Designing a minibinder against Bdellovibrio ClpS

The target is ClpS, the ATP-dependent Clp protease adapter protein, from Bdellovibrio sp. The site is a mostly helical surface that mixes hydrophobic, polar and charged side chains.

Target sequence: MSTRPLNNPDFDLDIDNETEEPKQYKVLLMNDDYTPMDFVIFVLKKFFNKNETDAYQIMLDVHNKGSGLCGIYTFEVAESKVSQVNQFSKANQHPLTATLEEM

Starting minibinder, 74 residues: MSEIEKEIERLALKFYKIIFNKVFRPGKRPKYKGMNGEEAKKFIYEAVEEYKRLKKENPEKAIELLKKLIKKLQ

Modelled complex:
């Protein structure tokens, strides 16, 4: 007959907080034919901490592949990044959008 | 940042600006010196992929490639 400590807080620390790695999400910029190049570069530098050369490379991916990978984050961070980009683009009257996609 | 990394950054920025000024212009179809849009996209895509490979494997050859591409595209 196994004994379980019924009122031991240390026992509760032993259960089930399995260290699940948080799911990660891609944040993607989506192609459009109208957003100015300088605005796309600015967004990538401002919200994704890209240097200018990396920003141009991502912009080329957007142009050639339809979307460009901006970064990989946990859900809450990815959602925040998408919201920031979409709100900023709308405030500047550009159609540029970001989306998130589970890895 | 090392001298090689600084030179790569300078040349890569120049290369990408040329691409977007002469080949991929907003609101216009890709075009370059007798290439149709698909030919121009393929040429640039392959050039960028080779640059990315060399940047990782042999940064001095990446510099050489960027210089050749800039000269060709200017």
């Amino acid at each position: 007959m196994s004994t379980r400590p019924l009122n031991n807080p240390d026992f509760d620390l032993d259960i089930d907080n399995e260290t699940e790695e948080p799911k990660q999400y891609k944040v993607l910029l989506m192609n459009d034919d109208y957003t100015p190049m300088d605005f796309v570069i600015f967004v990538l530098k401002k919200f994704f901490n890209k240097n200018e050369t990396d920003a141009y490379q991502i912009m080329l991916d957007v142009h050639n592949k339809g979307s460009g990978l901006c970064g990989i984050y946990t859900f809450e961070v990815a959602e925040s990044k998408v919201s920031q980009v979409n709100q900023f683009s709308k405030a500047n009257q550009h159609p540029l959008t970001a989306t998130l996609e589970e890895m | 940042m090392s001298e090689i990394e600084k030179e790569i950054e300078r040349l890569a920025l120049k290369f990408y600006k040329i691409i977007f000024n002469k080949v991929f212009r907003p609101g216009k179809r890709p075009k370059y010196k007798g290439m149709n849009g698909e030919e121009a996209k393929k040429f640039i895509y392959e050039a960028v992929e080779e640059y990315k490979r060399l940047k990782k494997e042999n940064p001095e050859k990446a510099i050489e490639l960027l210089k050749k591409l800039i000269k060709k595209l200017q």

The binder's first helix presents E9, L13, Y16, K17, F20 and F24 to a surface that includes target M37, T53, Y56 and L60. Its second helix contributes K41, I44, V48 and K52. Every structure and every change in binding described here is computed rather than measured. Edits are always to the binder, and each mutant is compared with the parent sequence, meaning the best design so far.

1. What's the effect of L13E with Y16H on binding? Result: Negative, and predicted to be strongly so. In the parent sequence, L13 rests against target E52 and Y56, while binder Y16 touches target T53, Y56 and L60 and hydrogen-bonds to Q57. The mutant cannot be placed reliably, perhaps because polar groups replace hydrophobic surface and an acid lands beside target E52.

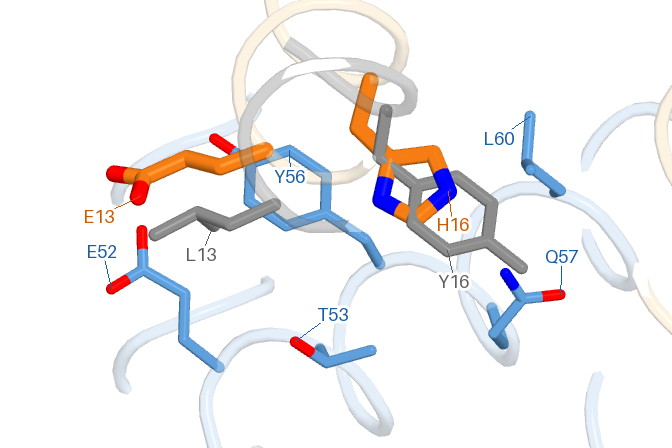
L13E and Y16H, with old side chains gray, new ones orange, and target E52, T53, Y56, Q57 and L60 blue. Dashes in these pictures mark polar contacts in a single prediction; the description keeps to bonds found in a majority of the models.

2. Would ordering F20D with K52L give us a better binder? Result: No, a far worse one is predicted. Binder F20 nestles among target M37, Y56, M59 and L60, and binder K52 leans on target Q57. The mutant has no dependable pose. Burying aspartate among those hydrophobic residues is a plausible cost, though this pairing cannot separate the edits.

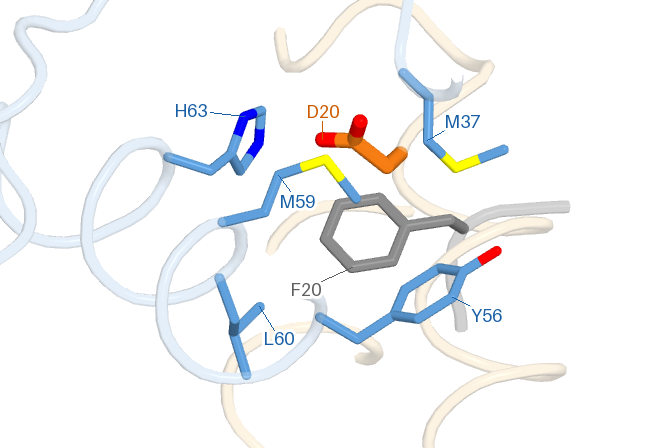
F20D, laid onto the parent's pose, with target M37, Y56, M59, L60 and H63.

3. E9L with F24H: keep or toss? Result: Toss; predicted binding worsens sharply. Leucine cannot make the side-chain hydrogen bond from binder E9 to target T53, and histidine is more polar than the F24 ring that meets target L60 and H63. Either could matter, but the mutant's placement is too uncertain to tell.

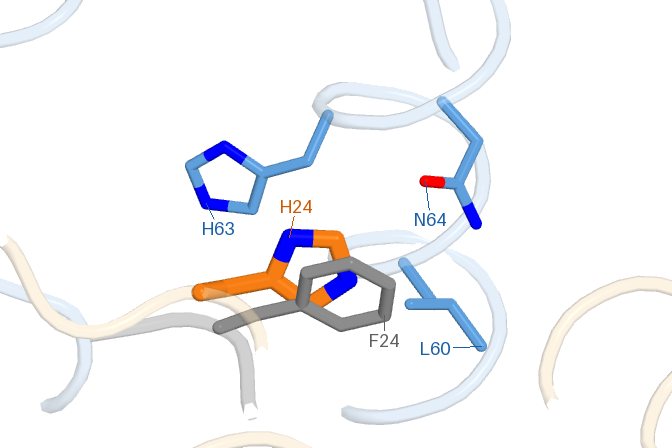
F24H beside target L60, H63 and N64.

4. With L13A and F20L, is binding tightened or loosened? Result: Loosened, by the look of the prediction. Both side chains stay hydrophobic but shrink, and both originals touch target Y56. No trustworthy pose emerges, so poorer coverage of that ring is only an inference.

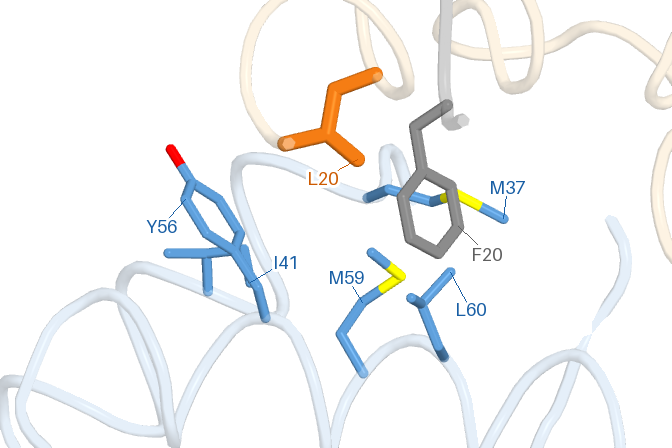
F20L among target M37, I41, Y56, M59 and L60.

5. What does F20K with V48L do to binding? Result: The predicted effect is positive, and this mutant becomes the parent sequence. Binder K20 gives up target M59 and L60, keeps M37 and Y56, and gains a salt bridge to target D38. Lysine may suit this spot because its hydrocarbon stem packs while its tip reaches the acid. Binder L48 touches target L60, as valine does. Elsewhere, binder I19 gains target L60, and binder F24 gains target M37 and N64. Neither edit can claim the improvement alone.

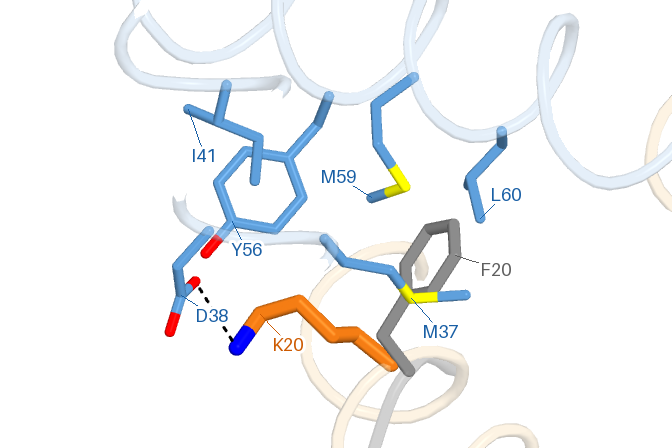
F20K with target M37, D38, I41, Y56, M59 and L60.

6. Would Y16W with I19V give us a better binder than we have now? Result: No, a much worse one, as computed. Binder Y16 sits among target T53, Y56, Q57 and L60, the last also touched by binder I19. Tryptophan may be too bulky, or valine too short; without a reliable pose, the contacts cannot decide.

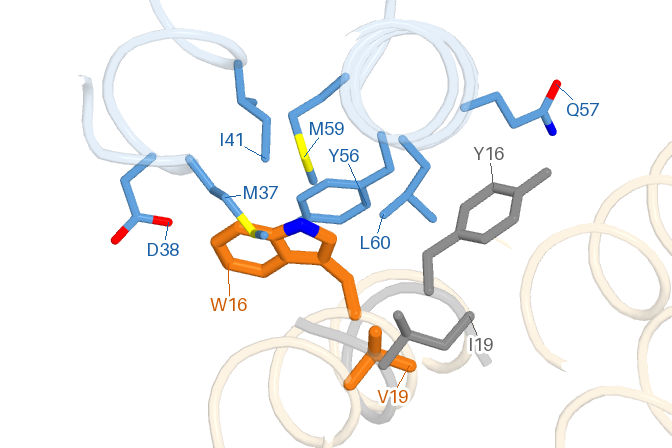
Y16W and I19V with target residues including Y56, Q57 and L60.

7. Y16F with Y51F: keep or toss, binding-wise? Result: Keep; modelled binding improves, and both edits carry forward. Binder F16 loses the hydrogen bond to target Q57 but still packs against that residue and target T53, Y56 and L60, so the hydroxyl appears dispensable. Binder position 51, in the second helix, goes from no lasting contact to grazing target Q57, and binder E9 gains a backbone hydrogen bond with target T53. Which edit helps is unresolved.

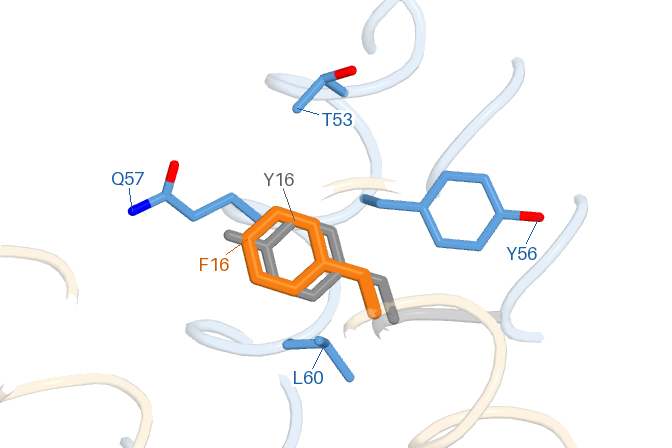
Y16F with target T53, Y56, Q57 and L60.

8. Does K17L tighten or loosen binding? Result: It loosens predicted binding greatly. Binder K17 lies against target Y56 and forms a salt bridge with target E52; leucine keeps only the packing. Binder E9 also trades its hydrogen bond to target N51 and its backbone bond with target T53 for a different bond to T53. This single edit suggests that the positive charge helps hold the first helix in place.

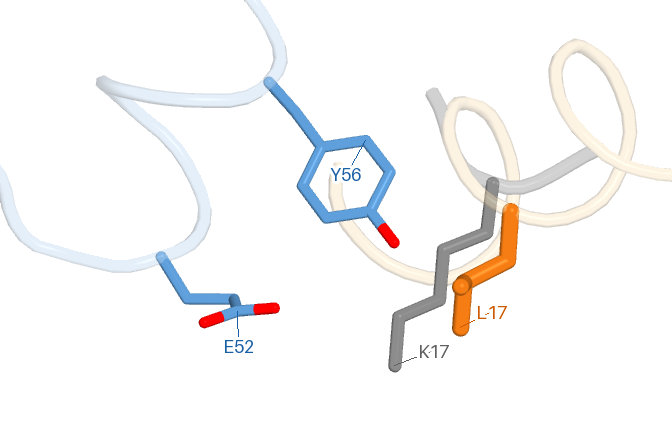
K17L beside target E52 and Y56.

9. How do F24L and I44V affect binding? Result: Positively, in the prediction, and both join the parent sequence. Binder L24 keeps target M37 and H63 but lets go of target L60 and N64. Binder position 44 only brushes target N64, before and after. The contacts offer no clear explanation for the gain.

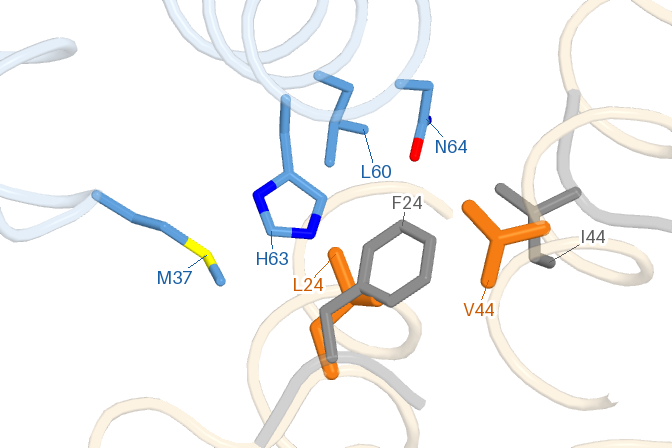
F24L and I44V with target M37, L60, H63 and N64.

10. Would ordering K20F with Y45K get us a better binder? Result: No, it is expected to be far worse. Binder F20 reaches target M59, L60 and H63 but loses target I41 and the D38 salt bridge. Binder Y45 rests on target K65, whereas K45 merely skims target N64. Binder K41 and K55 gain contacts, while I19 and L24 lose some. The lost salt bridge is a likely cause, consistent with mutant 5, but a lysine introduced near target K65 may also hurt.

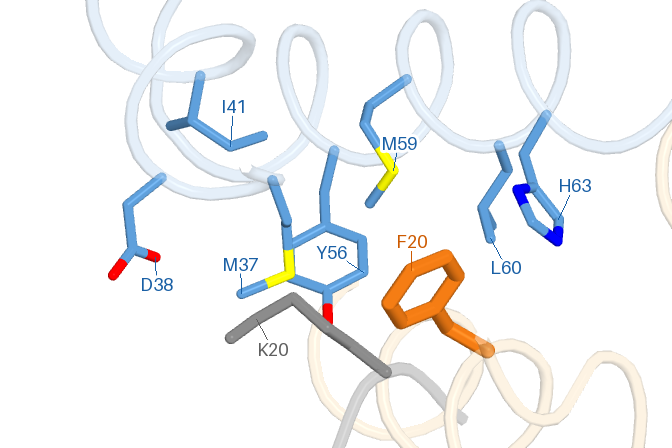
K20F with target M37, D38, I41, Y56, M59, L60 and H63.

11. L13I with K14G: keep or toss? Result: Toss; computed binding falls steeply. Binder I13 retains target E52 and Y56 but loses target T53, and binder position 14 has no persistent contact either way. Glycine and beta-branched isoleucine both favor helices less than the residues they replace, so a destabilized first helix may contribute.

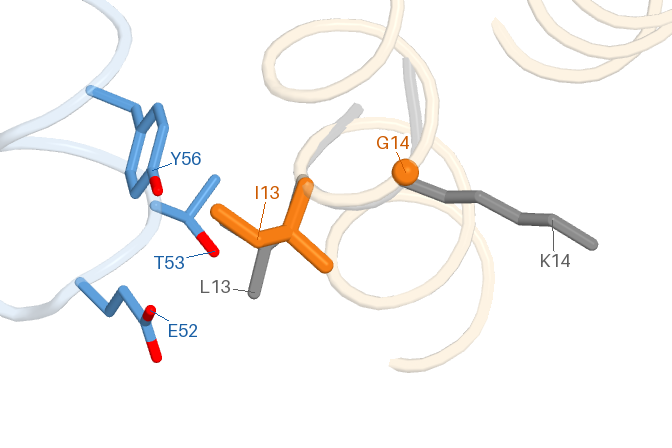
L13I and K14G with target E52, T53 and Y56.

12. With L48I and E49Q, is binding tighter or looser? Result: Looser, as modelled. Binder position 48 still meets target L60. Glutamine at 49 removes a like charge near target D61, but reduces the salt bridge with target K65 to a glancing touch. That bridge may outweigh the repulsion, or isoleucine may fit less well.

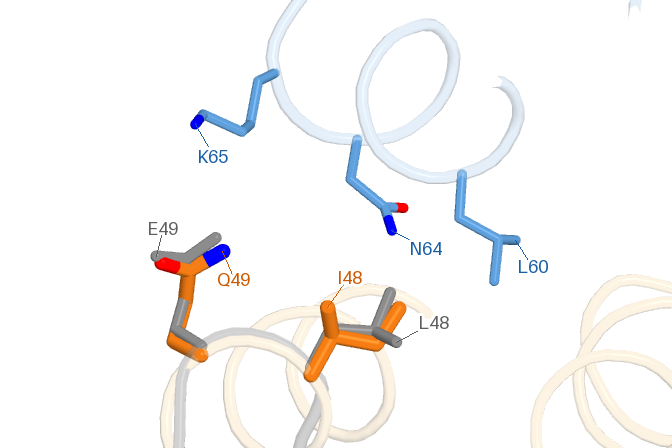
L48I and E49Q with target L60, N64 and K65.

13. What's the effect of L24A on binding? Result: Negative, the prediction says. Alanine and leucine both touch target M37 and H63, so the partners alone do not explain it. Presumably a methyl group buries less of their surface.

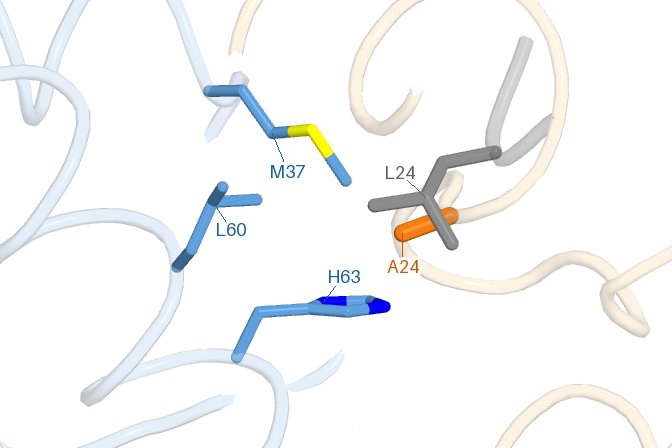
L24A beside target M37, L60 and H63.

14. Would K52L alone give us a better binder? Result: Yes, a better one is predicted, and it becomes the parent sequence. Binder K52 packs against target Q57 and forms a salt bridge with target D61, but sits near the like charge of target K65. Leucine only grazes Q57, while binder Y45 shifts from target K65 to L60. Relieved repulsion or this repacking may repay the lost bridge. This also points to F20D as the trouble in mutant 2, though that parent differs.

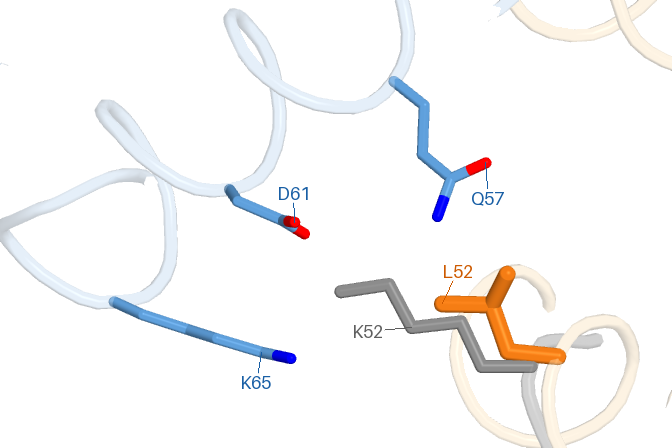
K52L with target Q57, D61 and K65.

15. K17L with L48I: do we keep it or toss it? Result: Toss; predicted binding is far weaker. Leucine cannot form binder K17's salt bridge to target E52, and isoleucine reshapes a side chain that meets target L60. The mutant has no convincing pose. Mutant 8 suggests that K17L could account for the drop by itself.

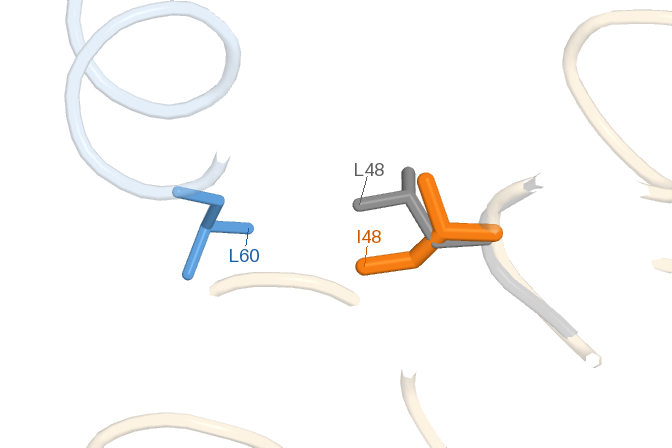
L48I, laid onto the parent's pose, beside target L60.

16. With E9T, is binding tightened or loosened? Result: Greatly loosened, going by the prediction. Binder E9 hydrogen-bonds to target N51 and meets target T53 through packing and a backbone hydrogen bond. The mutant's placement is uncertain, but threonine is probably too short to reproduce that network, and it is less at home in a helix.

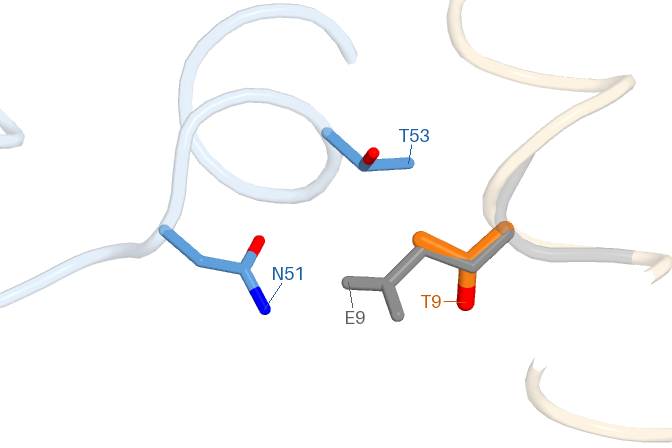
E9T, laid onto the parent's pose, with target N51 and T53.

The best design overall is mutant 14, carrying Y16F, F20K, F24L, I44V, V48L, Y51F and K52L. It is predicted to bind far better than the start, with a confidently modelled interface.

Final sequence: MSEIEKEIERLALKFFKIIKNKVLRPGKRPKYKGMNGEEAKKFVYEALEEFLRLKKENPEKAIELLKKLIKKLQ

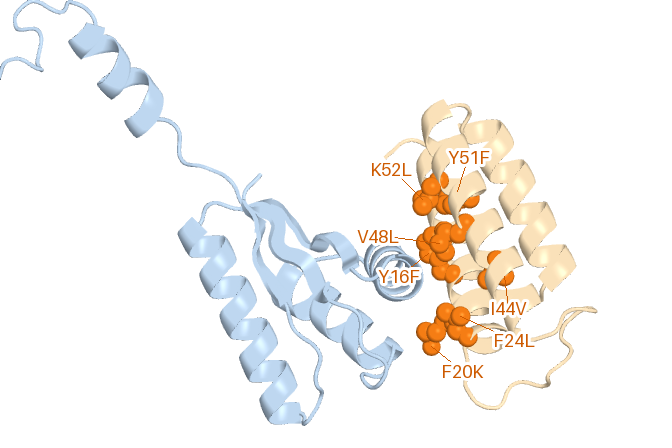
The whole final complex, with the target pale blue, the binder pale orange, and side chains that differ from the start as orange spheres.

So what does this target want from a binder? The predictions favor hydrophobic cover over target Y56 and L60, supplied by binder L13, F16, I19, Y45 and L48, with a leucine at binder position 24 against target M37. Around that core, they favor long charged side chains: binder K17 pairs with target E52, binder K20 with target D38, and binder E49 with target K65, while binder E9 hydrogen-bonds to target N51 and T53. At binder position 52, near target charges of both signs, they prefer leucine to lysine.

Single edits support the choices at 9, 17, 24 and 52; the rest depend on paired edits and contacts. The predictions argue against swapping E9 for threonine, removing the charge at 17, or trimming 24 to alanine. More tentatively, they disfavor acids at 13 or 20, histidine or tryptophan at 16, isoleucine at 13 or 48, and glycine within the first helix.